# Design review: a helical minibinder for SKA complex subunit 2

The target is SKA complex subunit 2 from placental mammals.

Target sequence: MEAEVDKLELMFQKADSDLDYLQYRLEYEVKTNHPHSAGEKNAVTVLKELSAIKSRYQALCARFKAVSVEQKETKSCICATLNKTMTMIQELQKQTNLELTLLTEEEKAATEPLKSHMPD

Starting binder: HRDRDRDRDRRRERRRDRRRRLRKQRELIDMIEELIEEIIDLLDLVARLLPPGSPLTKEIVDVLREVIGILRIALRITRVFVRETKEEAKLDN

Backbone model:
């Protein structure tokens, strides 16, 4: 029991540190310009990773709700918060798909006029 | 004597239950770490593949800020569950 709890406390410390790093990375990405690769695959790749995050978050929520019911009577506030965040992820997926569609159409439009201006 | 045997069996059952709960709590922390790794991968993609300051970048960052906040809350609550399980074990001794 004591040794298992000690291992879990180390895991908590690591997870806290990782979350601090993520918070720093989020603020860094908002403030900093980066070189980036061009290409229509960019939005598709981002969308695939967002879908992976959604799937893992859904699994985490399901497991946490099961543990919460087992450990304490009702964690309804926590469950509501998890569901609200799931809705936000779903809305982001919809917005990302709309932007992917717009980017793809813009790339096609830019390519077609360029090809038209360079006839053989 | 019968009462002592029944109390011993109930203590043994409670110990098994506490160990099961700790395993489930460990699984939650592992799932949080896996999600952290996926979020890092997404941020790496955003940094390489999307224009800085794009509307999509801002929306992704806003959503991830909320997800990270929820992960902190989930982590803290799971830690409380672990500490409660430890305190229950002390009372059984």

All structures and binding changes here come from a computer model's assessment of predicted interfaces, not from measurement.

## 1. Leu49 to Asn

The binder's Leu49, at the end of its first helix, packs against the target's Asn42 and Thr45 and makes a backbone hydrogen bond to Asn42. With Asn in its place, the binder is predicted to bind more readily, and this design becomes the reference.

Asn49 only grazes the target's Gly39 and Glu40, while the binder's Ile39 and Val67 gain packing on the target's Ile53 and Tyr57. A polar side chain may suit this polar edge better than leucine does.

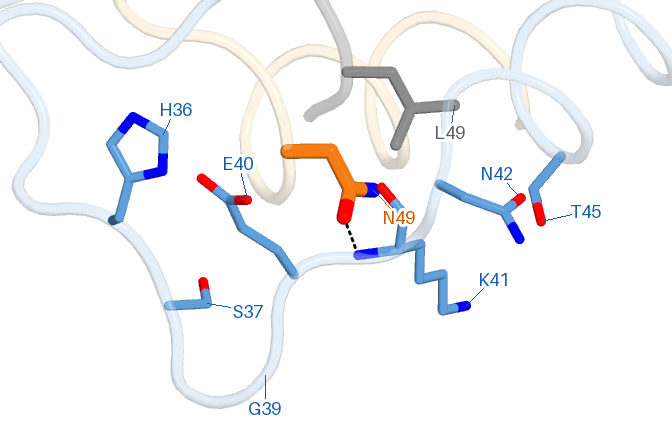
Leu49 to Asn beside the target's Gly39, Glu40, Asn42 and Thr45, with the old side chain gray, the new one orange and target residues blue. In every panel, a dashed line is a polar contact in that particular model; only those that persist from model to model count as bonds in the text.

## 2. Ala47 to Ile

The binder's Ala47, late in the first helix, makes only faint contact with the target's Glu29 and His34. Once it becomes Ile, the binder is expected to grip more tightly than the reference, so the change joins Asn49 in a new reference.

Ile47 packs on the target's Glu29 and Val30, and the binder's Leu42 and Leu50 gain contact with the target's Val46 and Ala43. The larger hydrophobic side chain probably fills space that alanine leaves open.

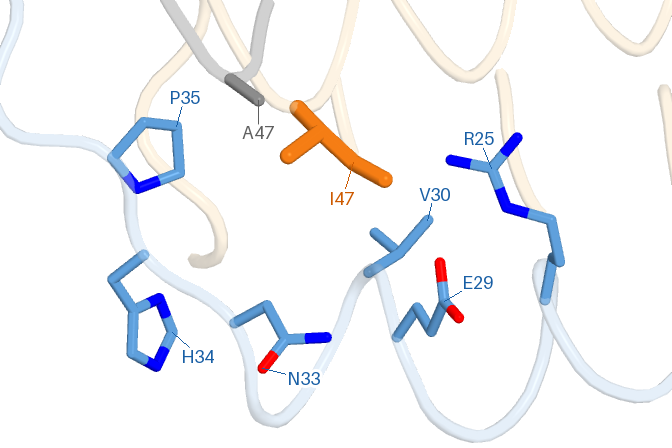
Ala47 to Ile, with the target's Glu29, Val30, Asn33 and His34.

## 3. Arg48 to Lys

The binder's neighboring Arg48 has no consistent contact with the target. The version carrying Lys matches the reference in predicted binding and is not carried forward.

Lys48 merely brushes the target's Pro35. Exchanging one long positive side chain for another apparently matters little this far out on the rim.

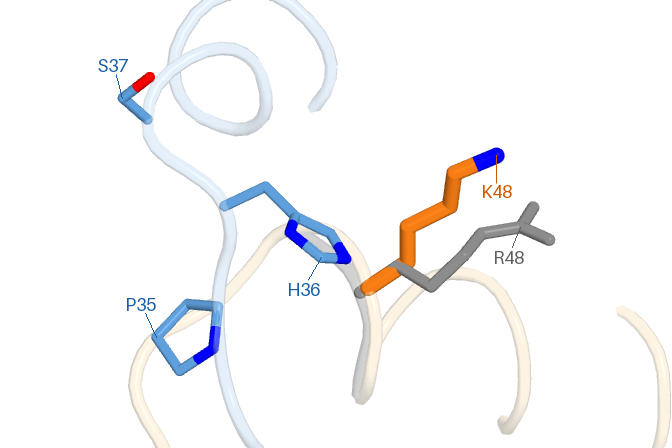
Arg48 to Lys, with the target's Pro35, His36 and Ser37.

## 4. Glu33 to Gln

In the binder's first helix, Glu33 forms a salt bridge with the target's Lys14 but also lies near the like-charged Asp18. The change to Gln gives a binder computed to be about as tight as the reference, which stays.

Gln33 gives up the salt bridge and hydrogen-bonds to the target's Asp18. Losing an attraction while relieving a repulsion plausibly makes an even trade.

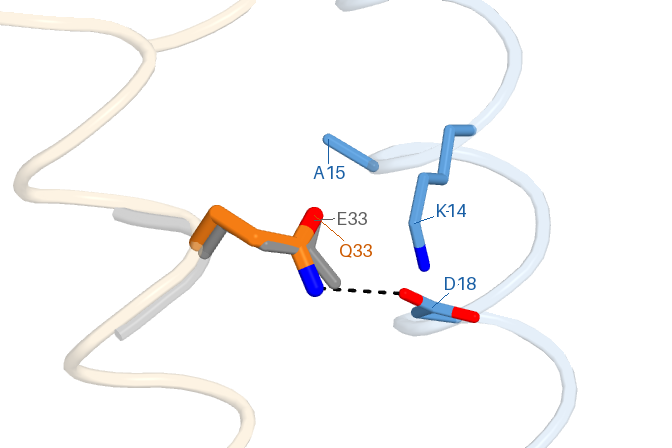
Glu33 to Gln, with the target's Lys14, Ala15 and Asp18.

## 5. Ile70 to Leu

Ile70, in the binder's second helix, rests against the target's Tyr57. With Leu there, the binder is predicted to bind as before, and the reference is unchanged.

Leu70 packs on the same tyrosine. The two side chains share size and hydrophobicity, and their different branching seems unimportant here.

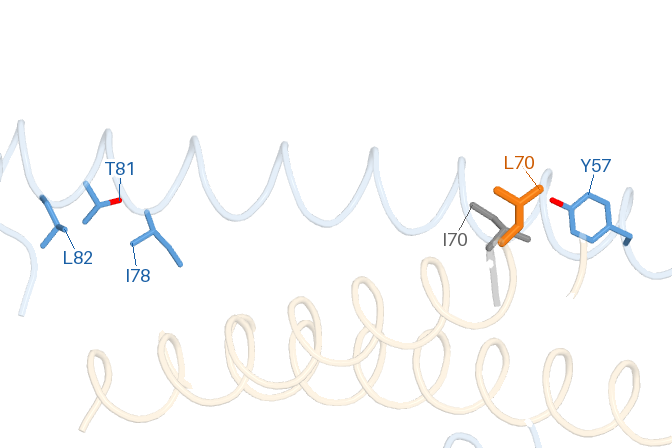
Ile70 to Leu, with the target's Tyr57, Ile78, Thr81 and Leu82.

## 6. Glu33 to Val

This step replaces the binder's Glu33, which sits by the target's Lys14 and Asp18, with Val. Once the change is made, the modelled grip is far looser than that of the reference, and it is set aside.

The binder shifts, with Val33 packing on the target's Met11 and Phe12, and the salt bridges from the binder's Arg20 and Glu27 to the target's Glu70 and Arg63 disappear. Since Gln is tolerated, lost charge is an unlikely explanation. A long polar side chain may help hold the alignment, whereas valine favors a nearby hydrophobic patch.

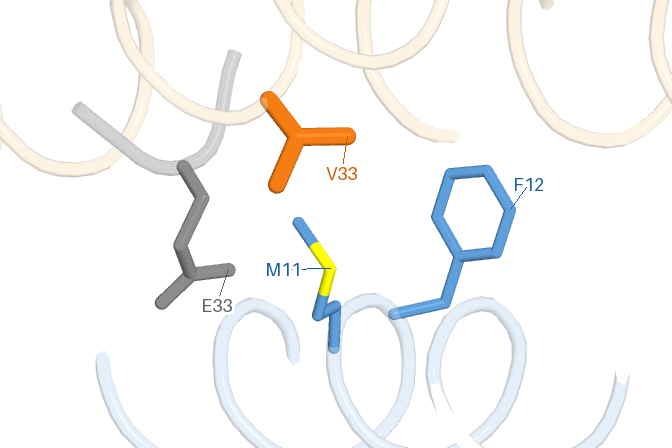
Glu33 to Val, with the target's Met11 and Phe12 and the old binder laid onto the new pose.

## 7. Leu35 to Ile

The binder's Leu35, in the first helix, packs among the target's Ile53, Arg56 and Tyr57. Carrying Ile instead, the binder falls far short of the reference in predicted binding, so Leu stays.

No reliable bound arrangement emerges, leaving no new contacts to inspect. Isoleucine branches closer to the backbone, which suggests that this site needs leucine's shape as well as its hydrophobicity.

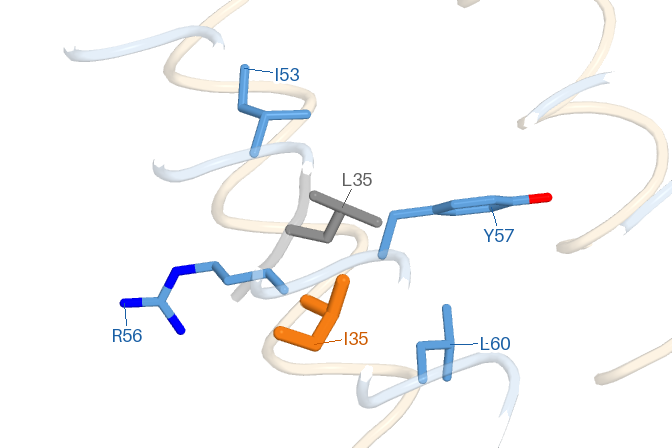
Leu35 to Ile, laid onto the earlier design's pose, with the target's Ile53, Arg56, Tyr57 and Leu60.

## 8. Arg83 to Tyr

Late in the binder's second helix, Arg83 forms a salt bridge with the target's Glu9. Changing it to Tyr yields a binder expected to be about as tight as the reference, and the change is not kept.

Tyr83 finds no lasting partner on the target. The bridge appears dispensable, perhaps because the binder's Arg79 can also pair with the target's Glu9.

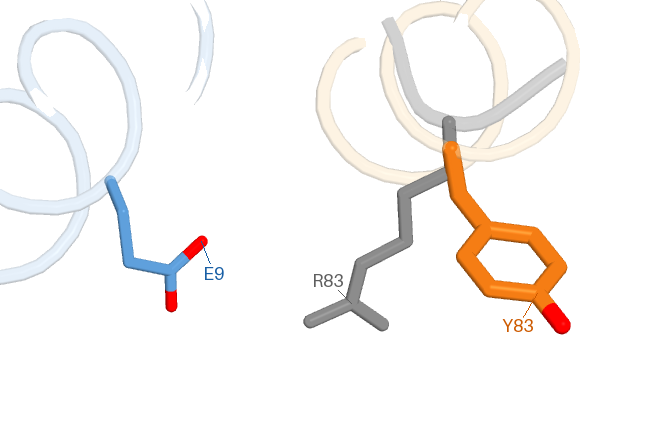
Arg83 to Tyr, with the target's Glu9.

## 9. Glu84 to Gly

The binder's Glu84, also in the second helix, lies close to the target's like-charged Glu73. With Gly in that position, the binder is predicted to bind far less readily, and the reference stands.

Gly84 makes no regular target contact. The binder moves, and its Gln25 loses a hydrogen bond to the target's Gln71. Removing a repulsion should help, so the local contacts do not explain the result. Glycine may loosen this stretch of helix.

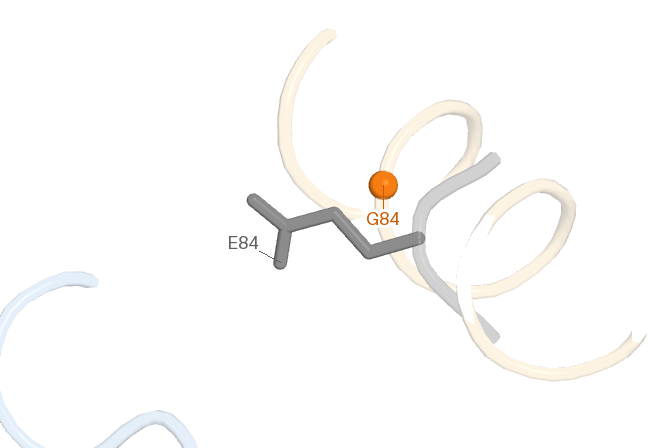
Glu84 to Gly, with the old binder laid onto the new pose and no target residue close enough to draw.

## 10. Leu35 to Trp

Here Trp replaces the binder's Leu35, which contacts the target's Ile53, Arg56 and Tyr57. The resulting grip is expected to be much looser than that of the reference, and Leu again stays.

Trp35 hydrogen-bonds to the target's Tyr57 and reaches Leu60, Thr81, Leu82 and Thr85, but in a displaced pose that lacks the bridges to the target's Glu70 and Arg63. The ring probably cannot fit the original arrangement. Together with Ile, it points to a site selective for both size and shape.

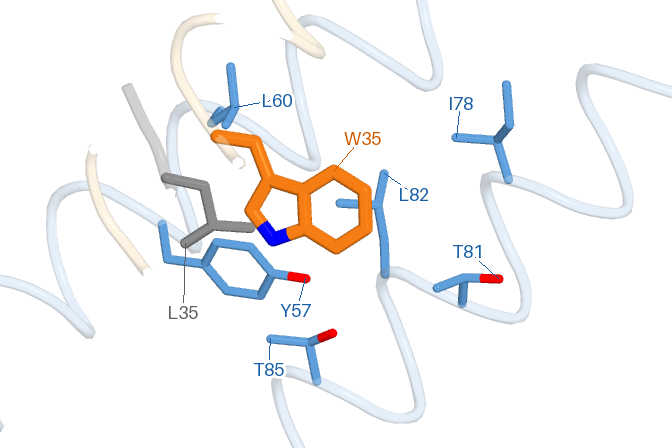
Leu35 to Trp, with the target's Tyr57, Leu60, Thr81, Leu82 and Thr85 and the old binder laid onto the new pose.

## 11. Asn49 to Arg

In the current reference, the binder's Asn49 packs against and hydrogen-bonds to the target's Asn42. The binder carrying Arg there equals the reference in computed binding, and Asn is retained.

Arg49 still packs on the target's Asn42 and bonds to it through the backbone. Two very different polar residues fare alike, consistent with an edge that prefers polarity to leucine without demanding one shape.

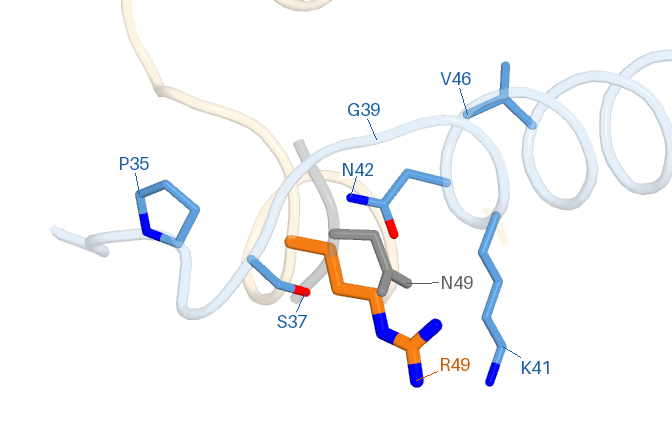
Asn49 to Arg, with the target's Pro35, Lys41, Asn42 and Val46.

## 12. Arg48 to His

This step puts His at the binder's Arg48, which has no stable target partner. The result is a binder predicted to be about as tight as the reference, which remains in place.

His48 only skims the target's His36. As with Lys, the side chain seems too peripheral to matter.

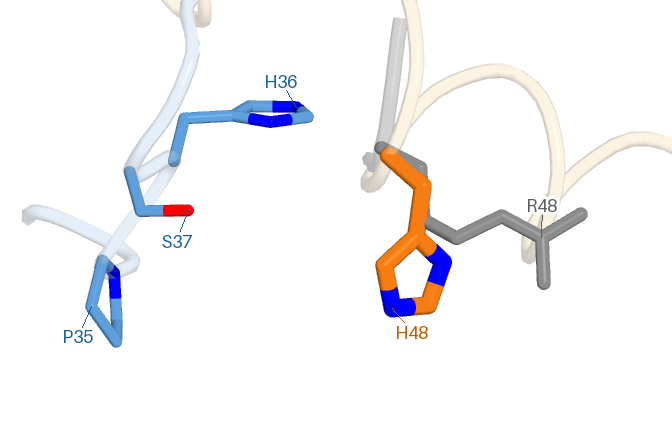
Arg48 to His, with the target's Pro35, His36 and Ser37.

## 13. Asp62 to Met

Asp62, early in the binder's second helix, makes no persistent contact with the target. With Met there, the binder is predicted to bind much less readily, and the change is dropped.

Met62 just grazes the target's Met88, while the distant links from the binder's Arg20 and Gln25 to the target's Glu70 and Gln71 are lost. Nothing at the changed site clearly accounts for so large an effect.

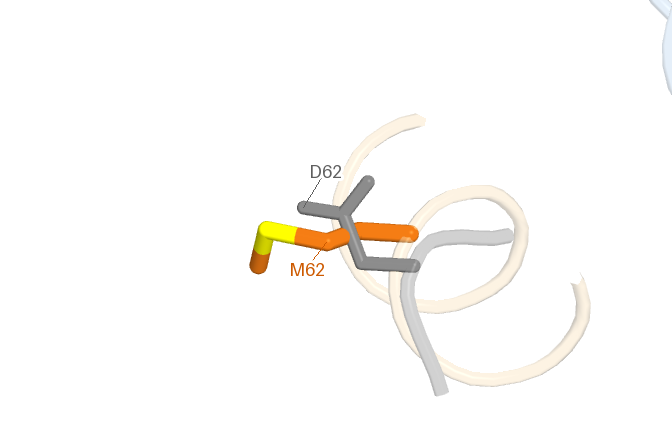
Asp62 to Met, with no target residue close enough to draw.

## 14. Asp44 to Gln

The binder's Asp44, in the first helix, forms a salt bridge with the target's Arg25. Once it becomes Gln, the binder is expected to grip far more loosely than the reference, so Asp stays.

Gln44 packs on the target's Leu22 in a shifted pose, and the bridges to the target's Glu70 and Arg63 also break. The original charge pair probably helps fix the binder's position along the target helix.

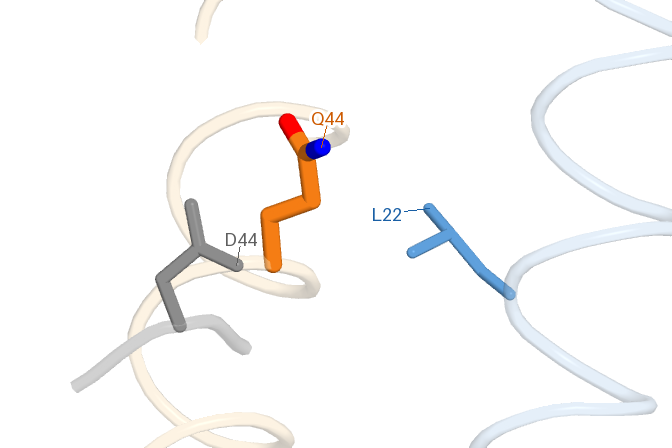
Asp44 to Gln, with the target's Leu22 and the old binder laid onto the new pose.

## 15. Glu38 to Gln

Glu38, in the binder's first helix, packs on the target's Glu49, Ile53 and Arg56, attracted by the arginine and repelled by the glutamate. The Gln version is level with the reference in predicted binding and is not adopted.

Gln38 hydrogen-bonds to the target's Arg56 and packs on Ala52 and Ile53. As at position 33, an amide seems to serve as well as an acid between opposite charges.

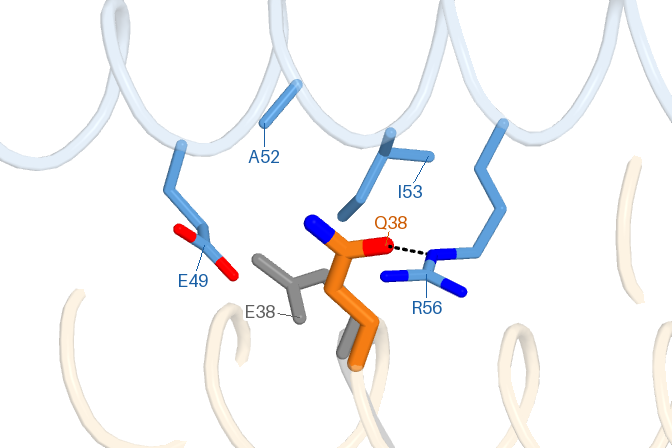
Glu38 to Gln, with the target's Glu49, Ala52, Ile53 and Arg56.

## 16. Pro52 to Ser

Pro52, in the loop joining the binder's helices, lies against the target's His34. Changing it to Ser gives a binder modelled as roughly equal to the reference, which is kept.

Ser52 lightly touches the target's Val30 and Asn33. Neither proline's rigidity nor its packing appears essential here.

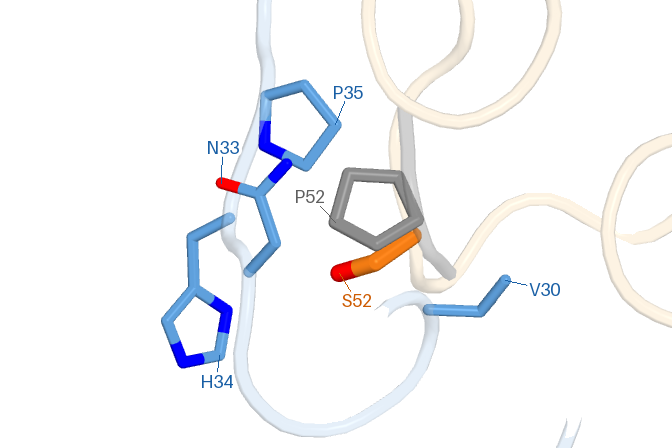
Pro52 to Ser, with the target's Val30, Asn33, His34 and Pro35.

## 17. Ile70 to Gly

This step removes the side chain of the binder's Ile70, which packs on the target's Tyr57, leaving Gly. The binder is now predicted to bind more readily and becomes the reference, retaining Asn49 and Ile47.

Gly70 has only glancing contact with the target's Tyr57 and Leu82. The binder's Leu35 gains packing on the target's Leu60, and its Glu33 regains contact with the target's Ala15, though some packing elsewhere is lost. Because Leu behaves like Ile here, removing bulk may be what lets the helices settle.

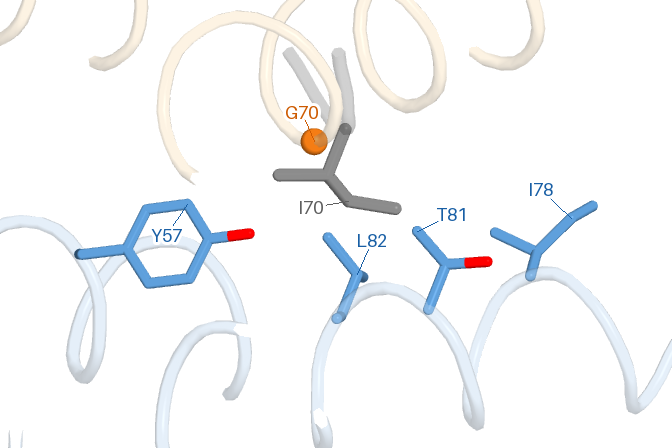
Ile70 to Gly, with the target's Tyr57, Ile78, Thr81 and Leu82.

## 18. Arg26 to Phe

The binder's Arg26, in the first helix, forms a salt bridge with the target's Glu4 and packs on Leu8 and Met11. With Phe instead, the expected grip is looser than that of the reference, and the change is not kept.

Phe26 packs on the target's Met1, Val5 and Leu8, but the binder shifts and its Arg20 and Arg21 lose links to the target's Glu70 and Gln71. Arginine likely suits this spot by offering both a nonpolar stem and a charged tip.

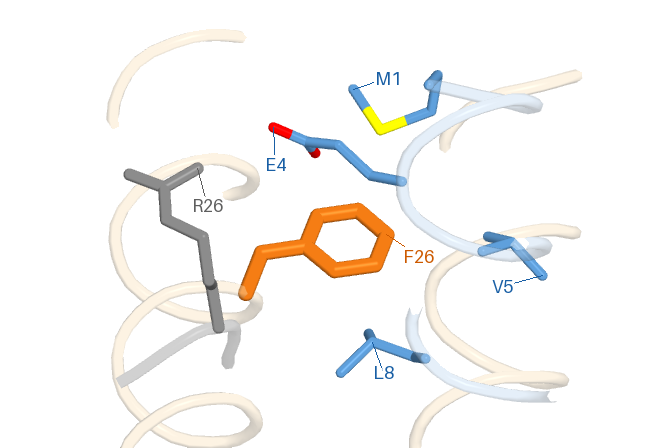
Arg26 to Phe, with the target's Met1, Glu4, Val5 and Leu8 and the old binder laid onto the new pose.

## 19. Ala74 to Ile

Ala74, in the binder's second helix, contacts the target's Phe64. The binder carrying Ile there matches the reference in predicted binding, so Ala remains.

Ile74 packs on the target's Leu60 as well as Phe64, while the binder's Arg26 loses contact with the target's Met11. There seems to be room for more bulk, but no clear benefit.

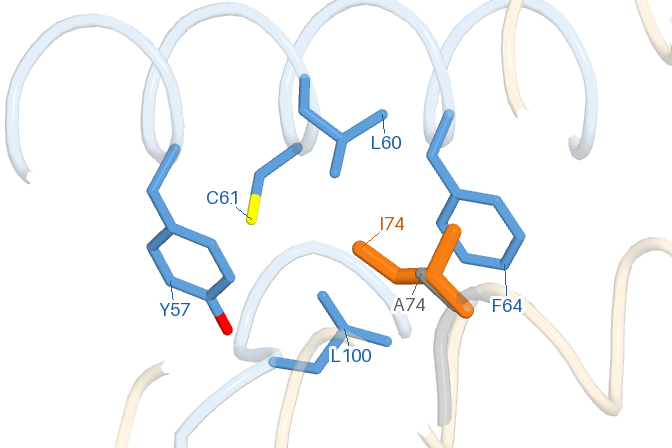
Ala74 to Ile, with the target's Tyr57, Leu60 and Phe64 and the old binder laid onto the new pose.

## The best design

The best design comes from step 17 and combines Leu49 to Asn, Ala47 to Ile and Ile70 to Gly. It is predicted to bind far better than the starting binder, with a confidently modelled interface.

Final binder: HRDRDRDRDRRRERRRDRRRRLRKQRELIDMIEELIEEIIDLLDLVIRNLPPGSPLTKEIVDVLREVIGGLRIALRITRVFVRETKEEAKLDN

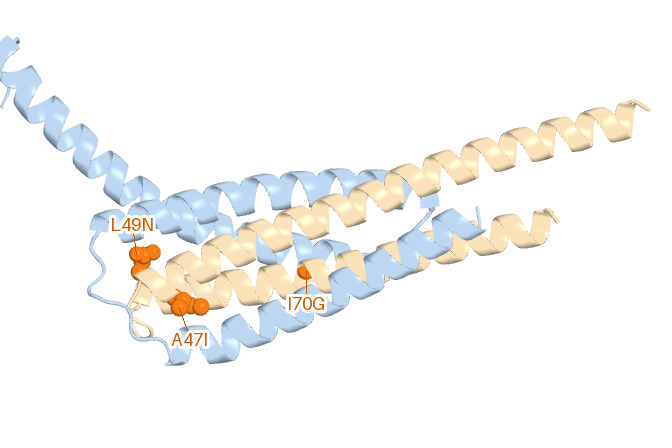
The whole final complex, with the target pale blue, the binder pale orange and side chains that differ from the start as orange spheres.

## What this target wants

The predictions favor long hydrophobic faces on both binder helices. On the first, Leu28, Ile32, Leu35 and Leu42 cover the target's strip from Val46 to Val67, while Ile36, Ile39 and Ile40 meet the target's Leu22. On the second, Leu71, Leu75, Phe81 and Val82 reach the target's Phe12, Leu19, Tyr57 and Phe64. Of these binder positions only 35 is tested, and it favors Leu over both Ile and Trp.

Elsewhere on the binder, the predictions favor a sizeable hydrophobic residue at 47, a polar one at 49, and Gly over Ile or Leu at 70. They also favor keeping Asp44 opposite the target's Arg25 and Arg26 opposite the target's Glu4. Binder positions 33 and 38, each between opposite target charges, accept Glu or Gln, and 48, 52, 74 and 83 tolerate the changes tried.

The model disfavors Val at binder position 33, Phe at 26, Met at 62 and Gly at 84, the last two despite little direct contact. Above all, it disfavors new local packing that displaces the binder and breaks its polar links to the target's Arg63, Glu70 and Gln71.